An arginine on one strand of the target marked the binding site, offering its hydrogen bonds to the binder's backbone beside a pocket lined with aromatic residues and valines. The target was a nuclear transport factor 2 family protein from Sinimarinibacterium flocculans, and the binder was a helical minibinder of 64 residues. All structures and binding effects described here were computed, and none was measured.

Target sequence: MKAIDCAEIERQCSQLVAKFALYVDHRRYADVLALFTSDGSFSRPGLSVSGRQQMSAWLDSRPGNWVTCHFCGPTVFETMDAGEARAVTCVTVYQGEESAGSIPRLELPAALVEYQDVFRRTDDGWRIASRNVKPIMAKGAS

Starting binder sequence: MVEELEREFERAVEELNYRAAERVLKRVKRELAEARRRGDRREAEEFSELLEYVEMLHTLMKLA

Here is the predicted structure of the unmutated complex.
């Protein structure tokens, strides 16, 4: 793989990570789905979904009064070739709720997690093929 | 009662029933406050431990 090709792969895949955070926090769920391959999967403790239908059902189930902020650090690539890349992103997650459109009070982060991502190259560009969310620290953990 | 609330919360998480999870969480907070008001140290400790556990599960079920 050429050095230029690696930088472009990193740029495109890192953008997918950043876009996911923006789109999910803005409830732009159709845009979230478009970041994944058609057979793409997402898992976290208590949830494992794959494909457009399951992922859409999960996203649509999220209550409308939730306010979240997924604050992503740099995406670190562990492996990369012309068709597949694997990476980890550290994410600080803020969780709150709103009423009547008011801005929630800022609290301590609810969780620090890792996005463990597999990216795949498609005819239309790079997409998330698989995401596993691994909690590192969470509110309530003892 | 602690065991029943714990199982109810776990079921809500498994079913992605966010409303039921919220109801149980509020119930646990009320029971802890009541136990503290009564001076029941053992009961307060039990509900405090349950609150920590259900808060963790509640946080995890909200993750994207």

That arginine, target Arg44, held the backbone of binder Met61 and Leu63. The binder's last residue, Ala64, lay against target Phe20, Val24 and Trp58, while its third helix ran alongside the target's C-terminal loop. Each step altered the parent, the best design up to that point. Residues below belong to the binder unless assigned to the target.

## Step 1: Positions 22, 62 and 63

With arginine in place of Glu22, glutamate in place of Lys62 and lysine in place of Leu63, predicted affinity trailed the parent's by far. No reliable binding arrangement emerged. Leu63 had rested on target Val93 and Val113, a hydrophobic surface ill suited to a charge, although the two simultaneous charge reversals prevented blaming lysine alone.

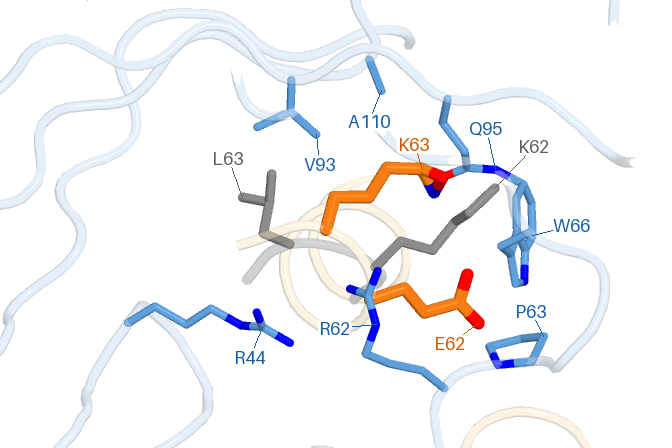
Lysine in place of Leu63 and glutamate in place of Lys62 near target Arg44, Trp66 and Val93, with old side chains gray, new ones orange and target residues blue. Dashes in these pictures mark polar contacts in a single prediction; the description keeps to bonds found in a majority of the models.

## Step 2: Position 63

Methionine in place of Leu63 was predicted to make a looser binder than the parent. It kept the backbone bond to target Arg44 and packed on that residue and target Val113, but left target Val93. Branched leucine probably filled this surface better than a flexible, unbranched chain.

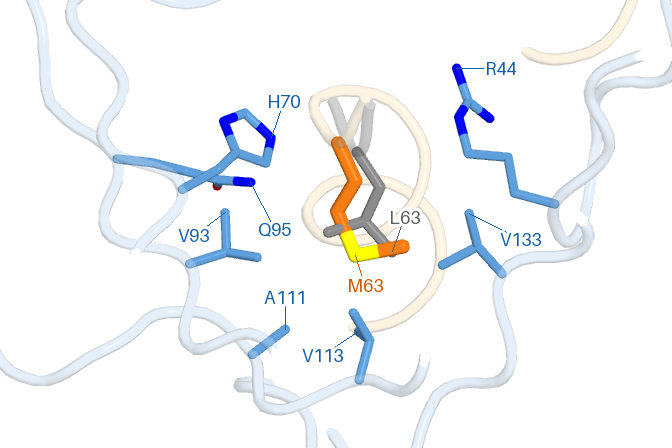
Methionine in place of Leu63, with target Arg44, Val93 and Val113.

## Step 3: Positions 52, 53 and 61

Under tyrosine in place of Glu52, phenylalanine in place of Tyr53 and tyrosine in place of Met61, computed affinity moved downward. Tyr52 and Tyr61 gained packing on target Ala141 and Trp66, respectively, while position 53 stayed clear of the interface. However, Leu16 left target Leu47 and Met56 left target Gly140, so the added bulk may have shifted the binder.

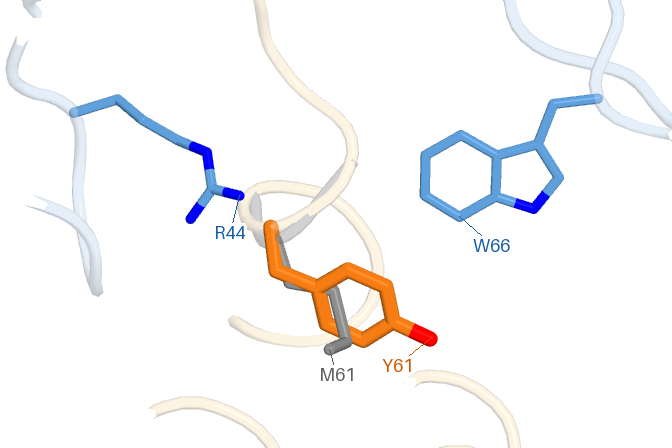
Tyrosine in place of Met61, with target Arg44 and Trp66.

## Step 4: Position 52

The variant with alanine in place of Glu52 was expected to bind on par with the parent. Both side chains only grazed the target's C-terminal loop, suggesting that the carboxylate contributed little.

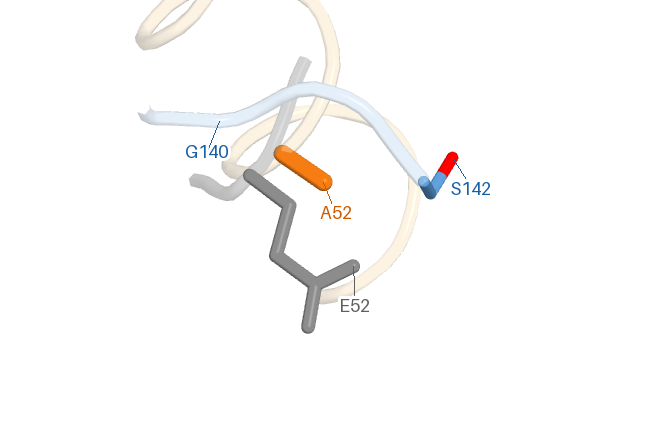
Alanine in place of Glu52, with target Gly140 and Ser142.

## Step 5: Position 6

Under arginine in place of Glu6, the modelled interface became neither stronger nor weaker. This first-helix position made no lasting target contact with either charge.

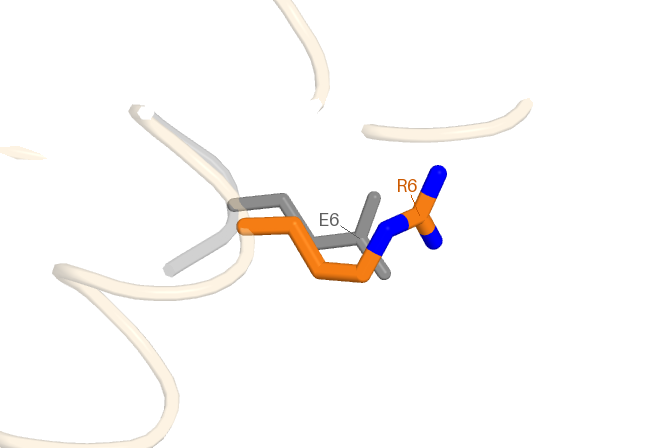
Arginine in place of Glu6, with no target residue near enough to draw.

## Step 6: Positions 55, 56 and 64

With serine in place of Glu55, proline in place of Met56 and serine in place of Ala64, predicted affinity fell short of the parent's. Ser55 settled on target Gly140 and Ala141, but position 56 lost its packing there, and proline tends to disrupt helices. Ser64 exchanged packing on target Phe20 and Val24 for hydrogen bonds to target Arg62 and His70. Either the proline or the more polar terminus could have been responsible.

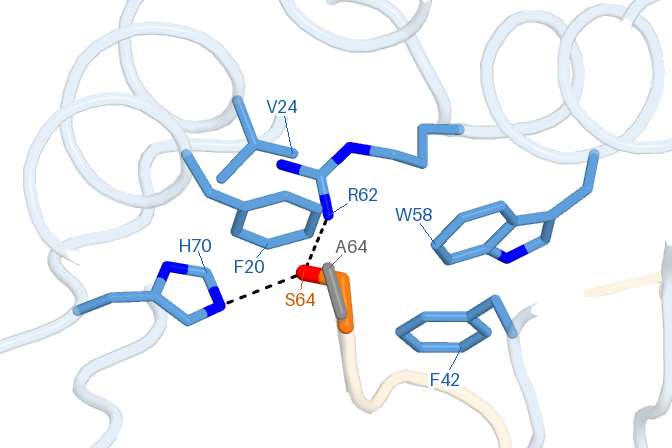
Serine in place of Ala64, with target Phe20, Val24, Arg62 and His70.

## Step 7: Position 55

Alanine in place of Glu55 was predicted to make a tighter binder, and this design became the parent. Glutamate had only brushed the target's C-terminal loop, whereas alanine packed on target Gly140 and Ala141. A small, helix-favoring residue plausibly let the two surfaces approach. Elsewhere, Leu16 gained packing on target Trp58 and Ser61, and Tyr18 bonded to that serine.

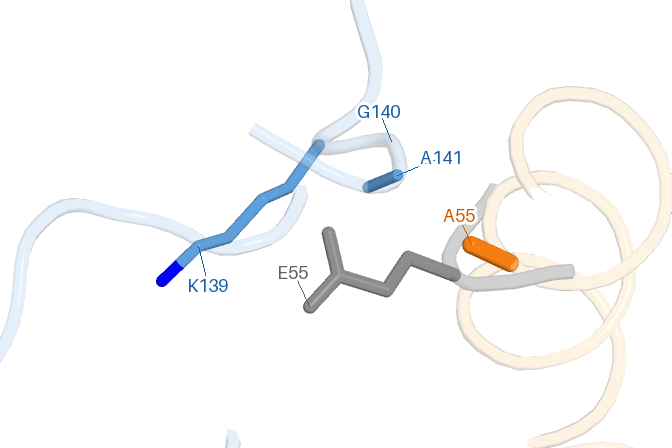
Alanine in place of Glu55, with target Lys139, Gly140 and Ala141.

## Step 8: Positions 18, 56 and 64

Under lysine in place of Tyr18, valine in place of Met56 and tyrosine in place of Ala64, computed affinity dropped sharply. Lys18 and Val56 preserved most of their predecessors' contacts. Tyr64, however, lay outside alanine's niche by target Phe20, Val24 and Trp58, reaching instead across target Phe42, Val93 and Val113. The ring was probably too large for the original seat, though it was not tested alone.

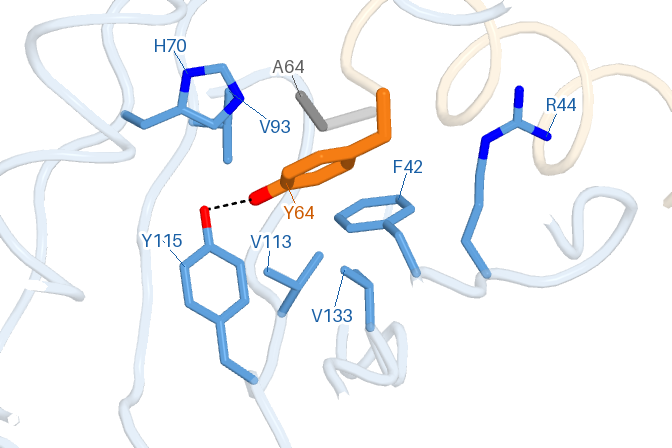
Tyrosine in place of Ala64, with target Phe42, Val93, Val113 and Tyr115.

## Step 9: Positions 13, 16 and 18

The variant with leucine in place of Val13, isoleucine in place of Leu16 and asparagine in place of Tyr18 was predicted to show weaker binding than the parent. Position 13 remained marginal. Ile16 kept target Leu47 but lost target Trp58 and Ser61, while Asn18 added a bond to that serine's backbone. The new polar contact apparently did not repay the loss of leucine's reach and the aromatic ring.

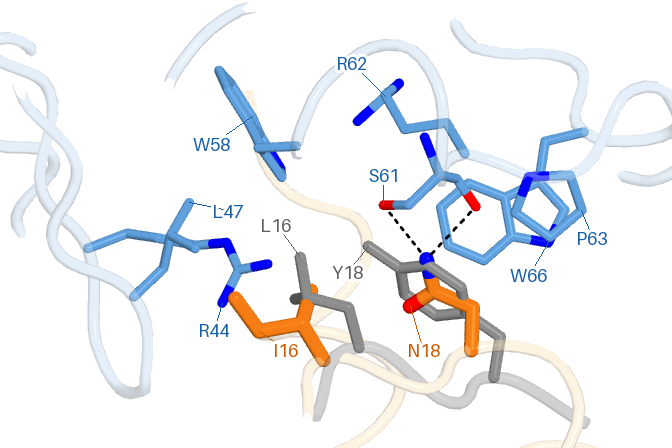
Asparagine in place of Tyr18 and isoleucine in place of Leu16, with target Leu47, Trp58, Ser61 and Trp66.

## Step 10: Position 56

Under leucine in place of Met56, the predicted strength of the interface was essentially unchanged. Packing on target Ala138 faded to a glancing touch, and Ala55 left target Gly140, so neither contact seemed essential.

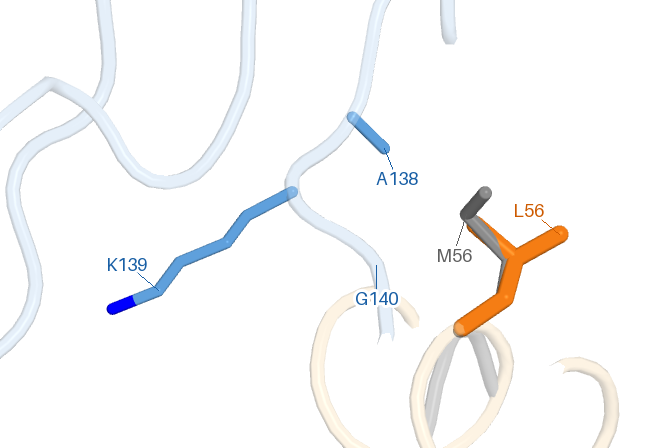
Leucine in place of Met56, with target Ala138, Lys139 and Gly140.

## Step 11: Positions 51, 58 and 59

With tyrosine in place of Leu51, tyrosine in place of His58 and asparagine in place of Thr59, predicted affinity exceeded the parent's, and all three were carried forward. Tyr51 still packed on target Ala141, and Tyr58 just reached target Trp66. Asn59 retained threonine's bond to the backbone of target Lys139 and added packing on that residue, while giving up a backbone bond to target Gln95. Lys62 now bonded to that glutamine, Tyr18 bonded to target Arg44 rather than target Ser61, and Leu60 gained target Ala138. No single replacement could be credited.

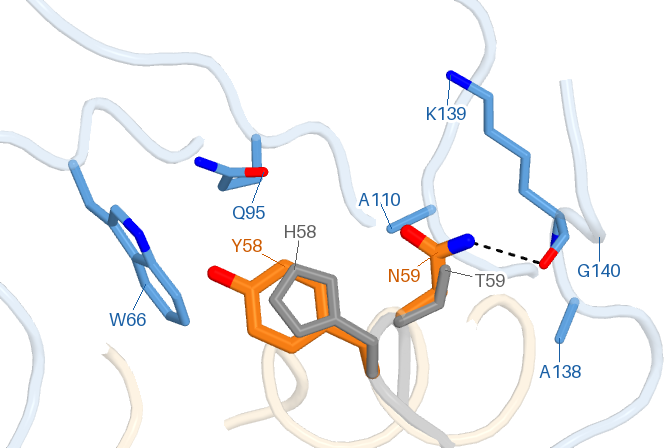
Asparagine in place of Thr59 and tyrosine in place of His58, with target Trp66, Gln95 and Lys139.

## Step 12: Position 61

Threonine in place of Met61 was expected to loosen binding relative to the new parent. The backbone bond to target Arg44 survived, so local contacts did not explain the result. Threonine's β-branching may have disturbed the end of the helix, and Leu16 again left target Leu47.

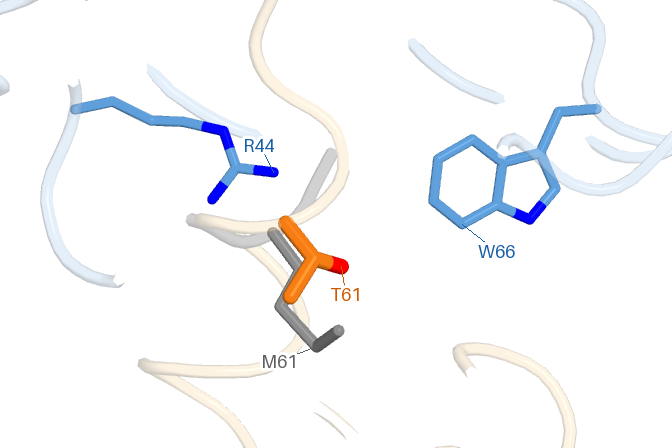
Threonine in place of Met61, with target Arg44 and Trp66.

## Step 13: Position 59

Under methionine in place of Asn59, computed affinity moved steeply downward. Methionine still packed on target Ala110 and Lys139 and restored the backbone bond to target Gln95, but lost the side-chain bond to the backbone of target Lys139. The bonds from Tyr18 to target Arg44 and from Lys62 to target Gln95 also vanished. Since threonine and asparagine both reached the loop's backbone, this position appeared to need a short polar group.

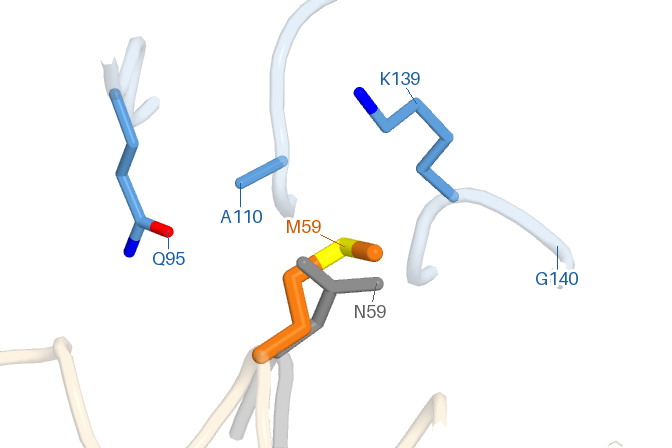
Methionine in place of Asn59, with target Gln95, Ala110 and Lys139.

## Step 14: Position 17

The variant with aspartate in place of Asn17 was expected to bind much as the parent did. Although flanked by interface residues, this loop position formed no persistent target contact either way.

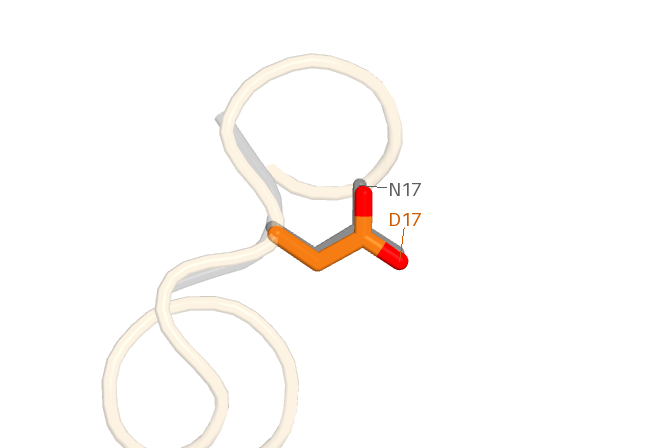
Aspartate in place of Asn17, with no target residue within drawing range.

## Step 15: Position 48

Under alanine in place of Ser48, the modelled interface held about the same strength. Neither residue engaged the target from this part of the third helix.

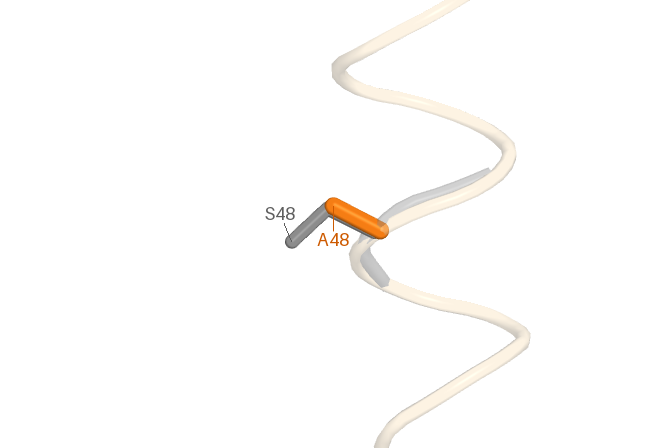
Alanine in place of Ser48, with no target residue close enough to show.

## Step 16: Positions 55, 58 and 63

With proline in place of Ala55, histidine in place of Tyr58 and proline in place of Leu63, predicted affinity lay far below the parent's. No dependable complex was obtained. Proline lacks an amide hydrogen and constrains the backbone, so it may have broken the helix at position 55 or distorted the tail where Leu63 had met target Arg44 and the valines.

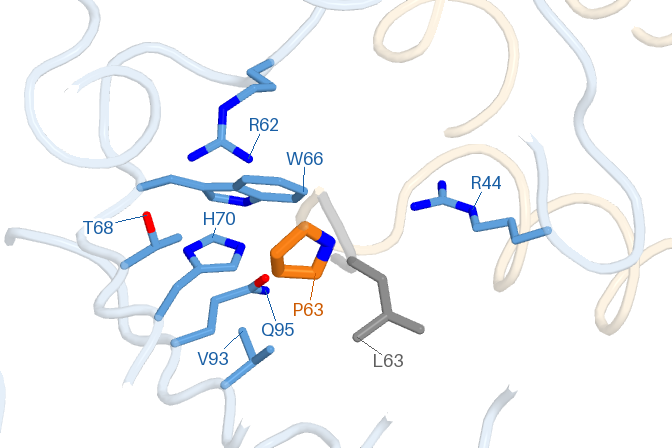
Proline in place of Leu63, with target Arg44, His70 and Val93.

## Step 17: Positions 22, 52 and 64

Isoleucine in place of Glu22, aspartate in place of Glu52 and methionine in place of Ala64 were predicted to make a much looser binder. Ile22 removed a like-charge pairing with target Glu97, but the shorter Asp52 lost the bond that glutamate made in this parent to the backbone of target Ala141. Met64 stayed in the pocket yet lost its backbone bond to target His70, and Leu60 left target Pro45 and Ala138. Crowding at the terminus was one plausible cause.

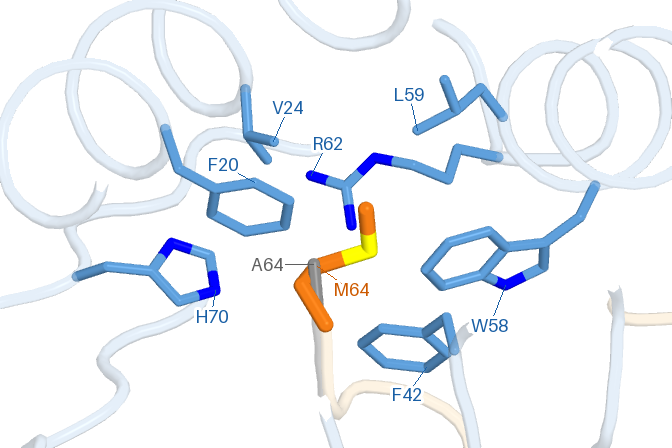
Methionine in place of Ala64, with target Phe20, Val24, Trp58 and His70.

## What the predictions favored

The best design was that of step 11, combining Tyr51, Ala55, Tyr58 and Asn59. Its interface was modelled with confidence, and it was predicted to bind better than the starting design.

Final binder sequence: MVEELEREFERAVEELNYRAAERVLKRVKRELAEARRRGDRREAEEFSELYEYVAMLYNLMKLA

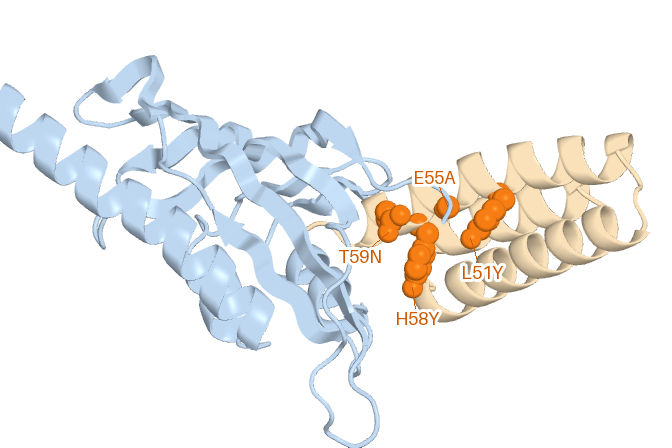
The final complex, with the target pale blue, the binder pale orange and side chains differing from the start as orange spheres.

The predictions favored an interface carried by the binder's C-terminal end, its backbone bonded to target Arg44, His70 and Tyr115. They preferred leucine at position 63 against the target's valines, methionine at 61, and a small nonpolar residue at 64, although alternatives to Ala64 were tested only in combination. Along the target's C-terminal loop, they favored alanine at 55 and a short hydrogen-bonding side chain at 59. Leu60, Lys62, Leu16 and Tyr18 supplied further packing and hydrogen bonds, while positions 6, 17 and 48 tolerated the replacements tried.

The models argued against a long hydrophobic residue at 59 and, less directly, against prolines in the third helix or tail, charge at 63 and bulk at 64. Extra contacts did not by themselves improve predicted binding, particularly when they displaced the existing fit.